# Editing an antibody Fv against a Calx-beta domain-containing protein

The target is a Calx-beta domain-containing protein from the FCB group of bacteria.

Target sequence (residues named without a prefix): MDTYKALKSKTVTVAGGGGFSETVTYQVPPAAKTQVGGGSGPVPSPLATSVNTQALVTSLYVCNTSAPTVGAAKLTVQVSNYDASSPVVTTLYSDLYVYGDTTFAVTLNLTLKESDELRVTIDQLGSDIPVIDITIFGIEMVTGVGPHA

Starting Fv (heavy chain H: and light chain L:, each numbered sequentially): VH: DVQLQESGPSLVKPSQTLSLTCSVTGDSITRNYNSWIRKFPGNRLEYMGYVNFNGGLNYNPSLKSRISITRDTSKNQYYLDLNSVTTEDTATYYCANNYLLYWGQGTLVTVSA VL: DIVLTQSPATLSVTPGNSVSLSCRASQSVENDLHWYQQKSHESPRLLIKFVLTLLSGIPSRFSGSGSGTDFTLSINSVETEDFGMYFCQQSEKMPYTFGGGTKLEIK

Predicted starting complex, target first:
């Protein structure tokens, strides 16, 4: 059984003149490859293995650890589907505000395949410089089948 | 296909402002992180900063007092302004987007009196 | 700033042989480490992102390994089109930084 864990955890400080931002990215890693040279002919090789890594992203926590008097940060959450010749980026949450000493927490049921990304962008609003803790929880699973043709 | 193209002057005098344009086709700059990178003589690369999909900025602290990155979403272009240049700013300037997946061809800017 | 140190500075190899290029970070960058190729008079090309992930169109003879501070780009059976500069780049902490590069050249 794969283990529920923090898939990505990072503290960011978005600093600079107004309008500054930073993005934290979790990418589903490729599975470890044990592929040997494939068999030939019509009989499938029992040594050929097709395995993939998937991630079930279960939750996201974004905490503005700054004092309540420090201004908000703006949050954008996106998924990058790296399926075709170029990534497709879609937005799950846009223009959400995380005020000082508060947490945005959400339960997700995202199944991401190898190379897909969950991106969390934090934008500074005005002159305040909030300190933001971001944690993405879930399970990385090896999904694959036995030998194939 | 996504394509990026830098344009601007190839020669800038010291103390002036270096201004470059990145023209993007094949995707909207409002969907991507739009970056500027430069390569100095001697193969040293420096990440300068970006303007993200919603207009948010992030600048290299070493350039913070001199750099400005802006965009015009109606033209699908973003821009670099680097103030008070010196000969040490002579470099090939690249625009790149989508976390440096797509790069322009680069433009050499020489800072010389 | 996080310093990325690449070694060797120059690597001479006969086509068909395999090589490994090293990138060492001055502090942990976890898995936020990427590899680029740049040939003469061309723009950098992203080869591998997040240590392990080959981009579409990159030959499978390229692979990456490592974590934290110590990373390797491996090229199995180098081909003539592989010669050029290779850079690592970290995206863990602003400012993002590049290594000084390794020049891969024909022996």
């Amino acid at each position: 059984m794969d283990t529920y864990k923090a898939l990505k955890s990072k503290t960011v400080t978005v600093a600079g003149g107004g309008g500054f931002s930073e993005t934290v990215t979790y990418q589903v890693p490729p599975a470890a490859k044990t592929q040997v040279g494939g068999g030939s002919g019509p009989v499938p090789s029992p040594l050929a293995t097709s395995v993939n890594t998937q991630a079930l992203v279960t939750s996201l926590y974004v905490c503005n650890t700054s004092a309540p008097t420090v201004g908000a940060a703006k949050l954008t959450v996106q998924v990058s589907n790296y399926d075709a010749s170029s990534p497709v980026v879609t937005t799950l949450y846009s223009d959400l505000y995380v005020y000082g000493d508060t947490t945005f927490a959400v339960t997700l049921n995202l199944t991401l395949k190898e190379s897909d990304e969950l991106r969390v962008t934090i934008d500074q609003l005005g002159s305040d410089i909030p300190v933001i803790d971001i944690t993405i929880f879930g399970i990385e699973m090896v999904t694959g089948v036995g030998p194939h043709a | 296909d996504v394509q990026l193209q830098e344009s601007g002057p190839s020669l800038v005098k010291p103390s002036q402002t270096l201004s470059l344009t990145c023209s993007v086709t094949g995707d909207s700059i409002t969907r991507n992180y739009n970056s500027w990178i430069r390569k100095f003589p001697g193969n040293r690369l420096e990440y300068m900063g970006y303007v993200n999909f919603n207009g948010g900025l992030n600048y290299n602290p070493s350039l913070k007092s001199r750099i400005s990155i802006t965009r015009d979403t109606s033209k699908n272009q973003y821009y670099l302004d680097l103030n008070s240049v010196t000969t040490e700013d002579t470099a090939t300037y690249y625009c790149a987007n989508n976390y440096l997946l797509y790069w322009g061809q680069g433009t050499l800017v020489t800072v010389s009196a | 700033d996080i310093v990325l140190t690449q070694s060797p500075a120059t690597l001479s190899v006969t086509p068909g042989n395999s090589v490994s290029l090293s990138c060492r970070a001055s502090q942990s960058v976890e898995n936020d480490l990427h590899w680029y190729q740049q040939k003469s008079h061309e723009s950098p090309r992203l080869l591998i992102k997040f240590v392990l992930t080959l981009l579409s169109g990159i030959p499978s003879r390229f692979s990456g390994s490592g974590s934290g501070t110590d990373f390797t780009l491996s090229i199995n059976s180098v081909e003539t089109e592989d010669f050029g500069m290779y850079f690592c780049q970290q995206s863990e902490k602003m400012p993002y930084t590049f290594g000084g590069g390794t020049k891969l050249e024909i022996k």

Every structure and binding change described here is a computational prediction rather than an experimental observation.

## Variant 1: L:F50N

The edit F to N at position L:50, in CDR-L2, is predicted to be severely damaging. In the starting design, the ring of L:F50 rests against T25 and Q27 on a target strand. With asparagine there, the model cannot place the antibody with confidence, so there are no new contacts to interpret. A small polar amide probably cannot replace the broad surface that the ring lays over these residues. The starting Fv remains the working design.

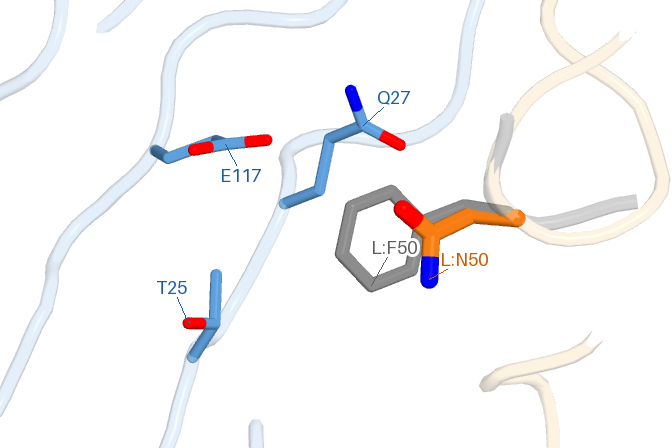
The L:F50N edit near target residues T25, Q27 and E117, with the old side chain in gray, the new one in orange and the target's residues in blue. Dashes in these pictures mark polar contacts in a single prediction; some don't hold up in repeat predictions, and the text doesn't count them.

## Variant 2: L:L52Y

Changing L to Y at position L:52, also in CDR-L2, leaves predicted affinity about level. The leucine sits against P30 in a target loop, and tyrosine keeps that contact while reaching K33 as well. Elsewhere, H:Y50 gains contact with S21 and H:N52 hydrogen-bonds to T23, while H:L57 loses touch with F20. There seems to be room for a larger side chain but no clear reward, and the leucine stays.

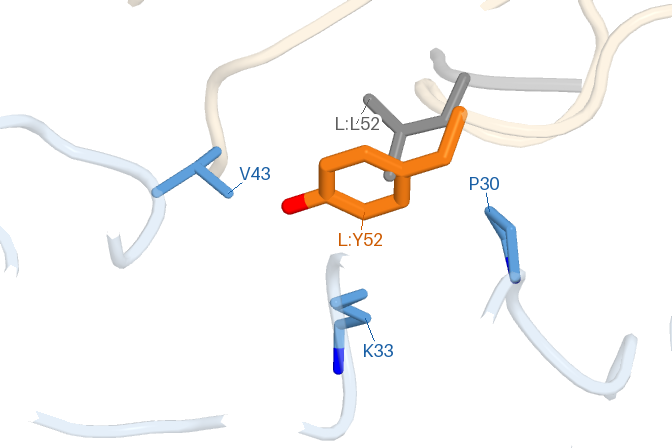
The L:L52Y edit with target residues P30, K33 and V43.

## Variant 3: L:F50I

With F to I at position L:50, computed binding goes down sharply. The phenylalanine's contacts with T25 and Q27 again give way to a complex too uncertain to read. Isoleucine is hydrophobic, yet it fares much like asparagine, which suggests that the size and flat shape of the ring matter beyond its nonpolar character. The working design keeps L:F50.

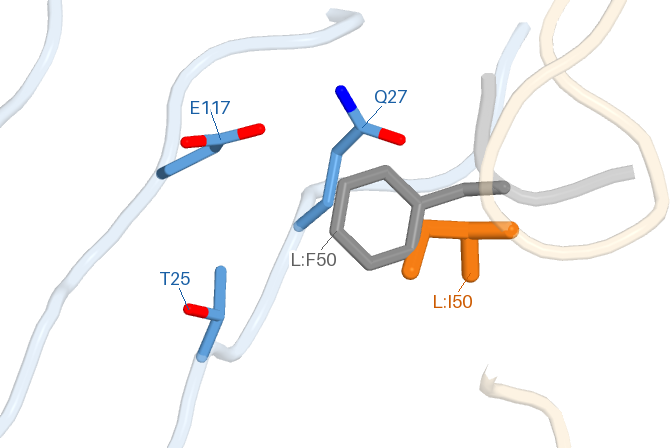
The L:F50I edit with target residues T25, Q27 and E117.

## Variant 4: H:Y99Q

The edit Y to Q at position H:99, in CDR-H3, is expected to enhance affinity. Tyrosine leans against R119, and glutamine preserves that contact while adding a hydrogen bond to T25. Its flexible side chain and amide tip plausibly suit a strand surface rich in hydroxyl groups. H:N52 also gains a hydrogen bond to T23, although L:K49 now lies near the similarly charged R119. H:Q99 joins the working design.

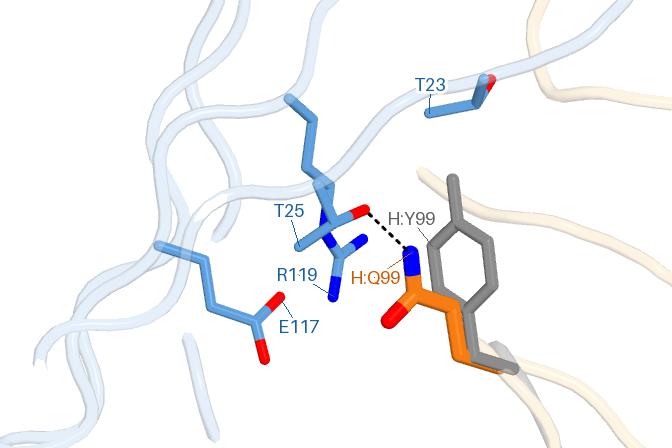
The H:Y99Q edit with target residues T23, T25, E117 and R119.

## Variant 5: L:D32E

Predicted affinity rises with D to E at position L:32, in CDR-L1. In the working design, the aspartate forms salt bridges with K8 and K10, whereas the glutamate in this variant pairs only with K8. The contacts alone therefore do not explain the gain. One possibility is that the extra methylene lets the negative charge meet the lysine in a more comfortable geometry. L:E32 is carried forward alongside H:Q99.

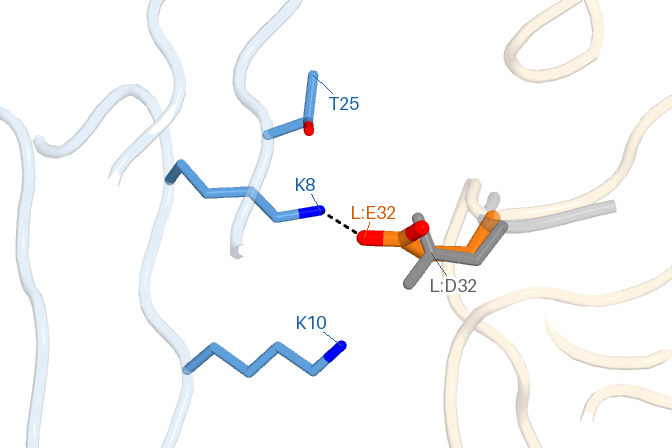
The L:D32E edit with target residues K8, K10 and T25.

## Variant 6: L:E92R

The variant with E to R at position L:92, in CDR-L3, ranks worse. Both residues hydrogen-bond to K10 through their backbone, and arginine also lies against that lysine. However, it brings a positive charge close to both K8 and K10, and repulsion likely outweighs the added contact. L:T53 also loses its contact with S115. The glutamate is retained.

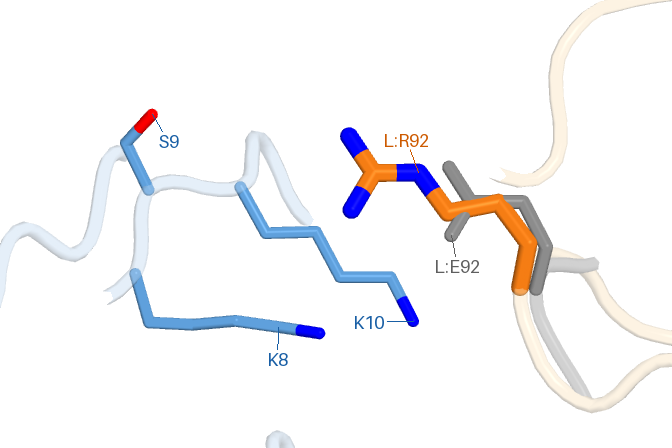
The L:E92R edit with target residues K8, S9 and K10.

## Variant 7: H:L57Q

Replacing L with Q at position H:57, in CDR-H2, is predicted to be tolerated, with no clear gain. The leucine's main chain hydrogen-bonds to that of S21. Glutamine keeps this pairing and makes another with G19, while the contact between L:T53 and S115 drops out. Because the bonds at H:57 run from backbone to backbone, the side chain's identity may matter little. The working design is unchanged.

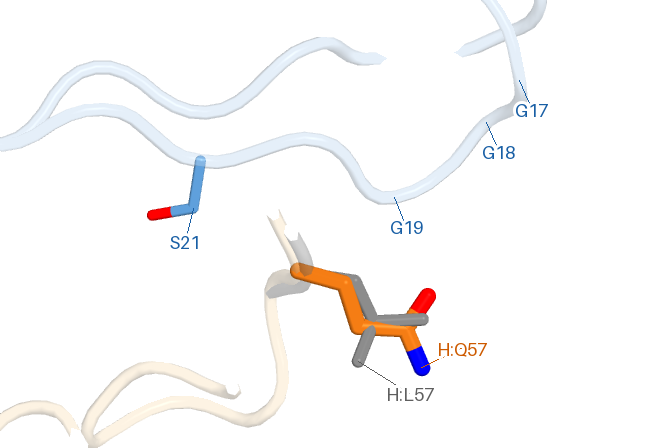
The H:L57Q edit with target residues G17, G18, G19 and S21.

## Variant 8: H:Y59V

Computed binding hardly moves with Y to V at position H:59, in CDR-H2. Although the tyrosine touches F20 in the starting design, it has no consistent partner in the working design, and neither does valine. The ring appears to contribute little here, and the edit is not adopted.

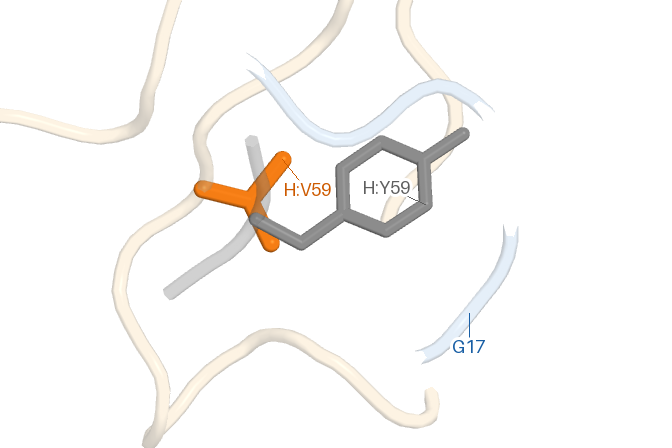
The H:Y59V edit with target residue G17.

## Variant 9: H:N98G

The variant carrying N to G at position H:98, in CDR-H3, ranks about even with the working design. Asparagine hydrogen-bonds to R119, while glycine makes no lasting contact with the target. The contacts of H:L101 with P87 and of L:T53 with S115 also disappear, but so does the close approach of L:K49 to R119. Relief of that repulsion might offset the losses. H:N98 stays.

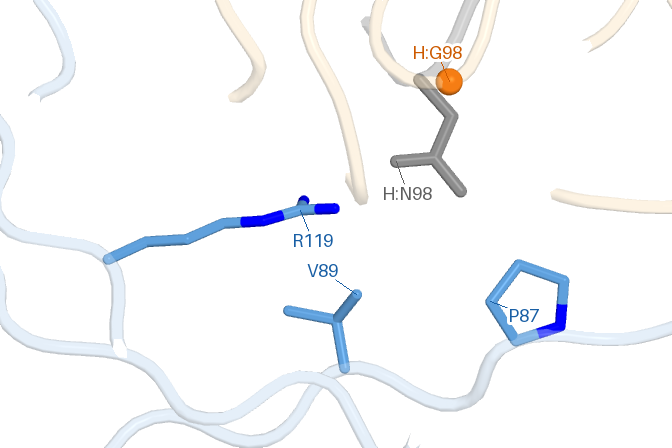
The H:N98G edit with target residues P87, V89 and R119.

## Variant 10: H:N52Y

Predicted affinity falls steeply with N to Y at position H:52, in CDR-H2. The compact asparagine hydrogen-bonds to S21 and T23. Tyrosine gives up those bonds, instead bonding to Q78 and pressing against T121, and its neighbor H:F53 loses contact with those same residues. The bulky ring seems to intrude on the site H:F53 occupies, disrupting both polar contacts and packing. The working design keeps its asparagine.

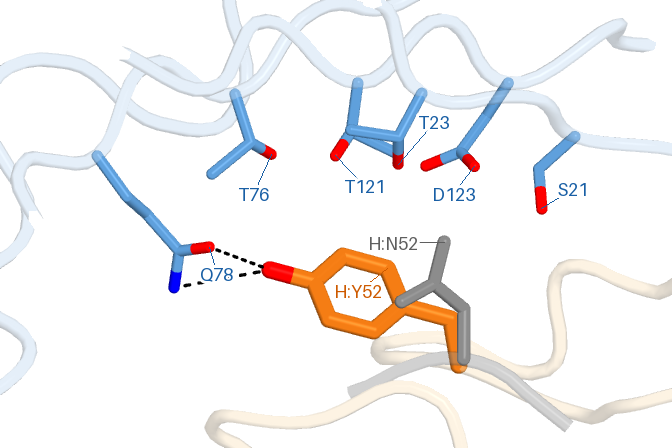
The H:N52Y edit with target residues S21, T23, T76, Q78, T121 and D123.

## Variant 11: H:Y102F

The edit Y to F at position H:102, in CDR-H3, has little effect on predicted affinity. Tyrosine only grazes S86 and P87, while phenylalanine settles against P87. Elsewhere, H:R31 loses a hydrogen bond to the backbone of V89. The tyrosine's hydroxyl looks dispensable, but removing it brings no net benefit, so H:Y102 remains.

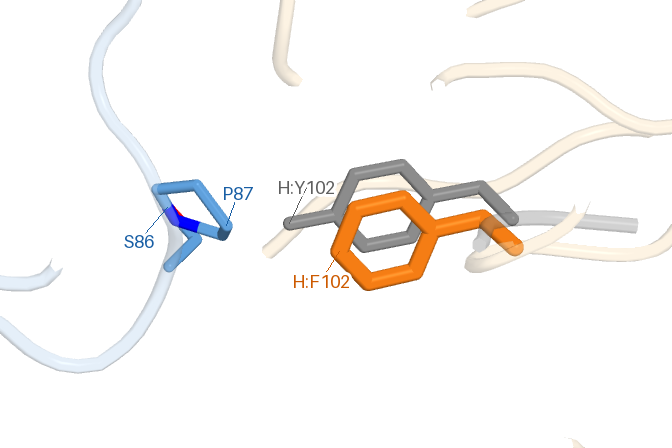
The H:Y102F edit with target residues S86 and P87.

## Variant 12: L:T53Y

Changing T to Y at position L:53, in CDR-L2, is expected to reduce affinity. Threonine sits against Q27 and S115 and also hydrogen-bonds to Q27. Tyrosine keeps the packing but loses the bond, probably because its hydroxyl lies much farther from the backbone. The edit is set aside.

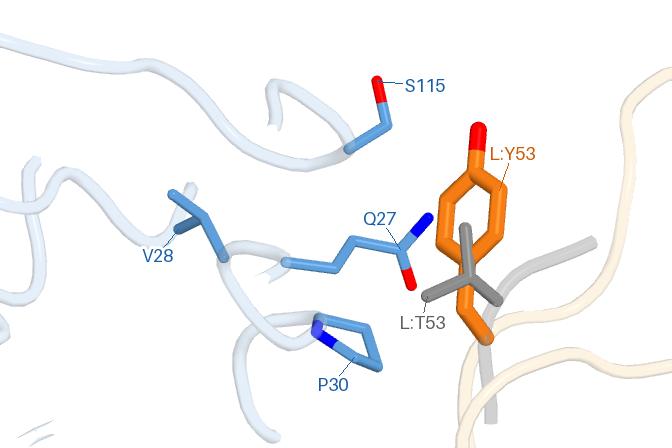
The L:T53Y edit with target residues Q27, V28, P30 and S115.

## Variant 13: H:R31L

With R to L at position H:31, in CDR-H1, computed binding stays roughly where it was. Arginine hydrogen-bonds to the backbone of V89, whereas leucine merely brushes Q78 and V89. L:T53 again loses contact with S115. The arginine's bond appears to add little, perhaps because water competes well for such a polar group. H:R31 is kept.

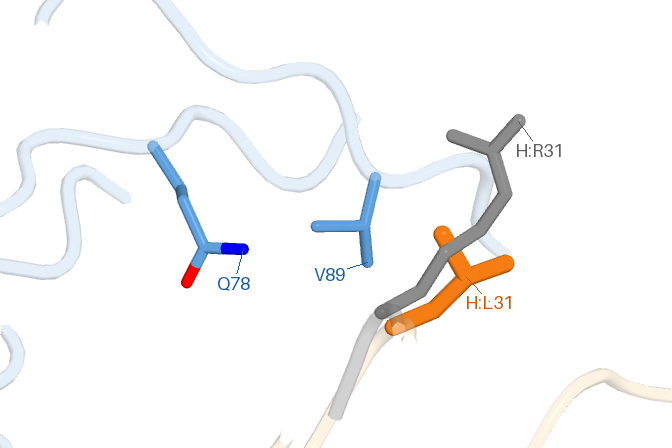
The H:R31L edit with target residues Q78 and V89.

## Variant 14: H:Y33T

The edit Y to T at position H:33, in CDR-H1, is predicted to be advantageous. The tyrosine hydrogen-bonds to and rests against T23 in the starting design, but in the working design it makes only glancing contact, as does threonine. These contacts do not account for the improvement, though a smaller side chain may leave its neighbors more room. H:T33 enters the working design.

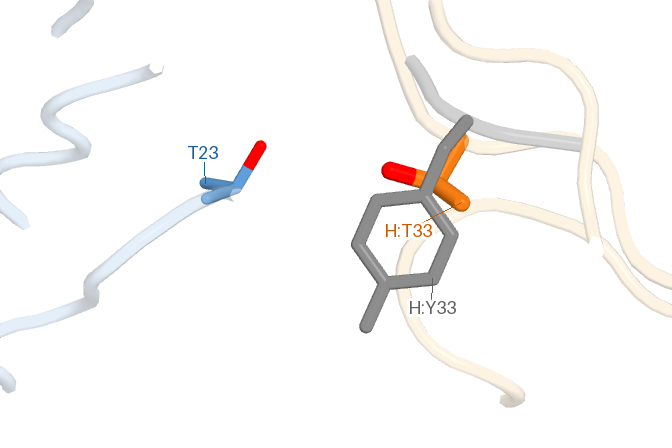
The H:Y33T edit with target residue T23.

## The final design

The best design overall combines Y to Q at position H:99, D to E at position L:32 and Y to T at position H:33. It ranks far better than the starting Fv, and its interface is modelled with confidence.

Final sequence: VH: DVQLQESGPSLVKPSQTLSLTCSVTGDSITRNTNSWIRKFPGNRLEYMGYVNFNGGLNYNPSLKSRISITRDTSKNQYYLDLNSVTTEDTATYYCANNQLLYWGQGTLVTVSA VL: DIVLTQSPATLSVTPGNSVSLSCRASQSVENELHWYQQKSHESPRLLIKFVLTLLSGIPSRFSGSGSGTDFTLSINSVETEDFGMYFCQQSEKMPYTFGGGTKLEIK

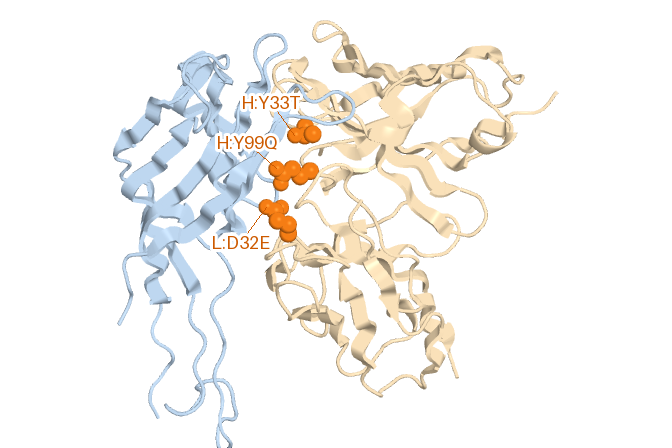
The whole final complex, with the target in pale blue, the binder in pale orange and the side chains that differ from the start as orange spheres.

## What this target wants from a binder

The predictions favor compact or flexible polar side chains along the target's S21, T23, T25 and Q27 strand: asparagine at H:52, glutamine at H:99 and threonine at L:53. Tyrosine does worse at all three positions, and also at H:33, where threonine is preferred.

Aromatic rings have specific places. The ring of L:F50 over T25 and Q27 looks essential, while H:F53 covers T76, Q78 and T121. Supporting contacts in the final model include H:Y50, H:L57 and H:N58 with S21, H:N54 with D123, and L:K49 with E117.

Near K8 and K10, the predictions favor negative charge. In the final model, L:E32 forms salt bridges with both lysines and L:E92 with K10. Positions H:31, H:57, H:59, H:98, H:102 and L:52 each tolerate the one substitution tried.

The changes to avoid, by these predictions, are removing the ring at L:50, crowding H:52, giving up the hydrogen bond from L:53 to Q27, and placing a positive charge beside the lysine pair.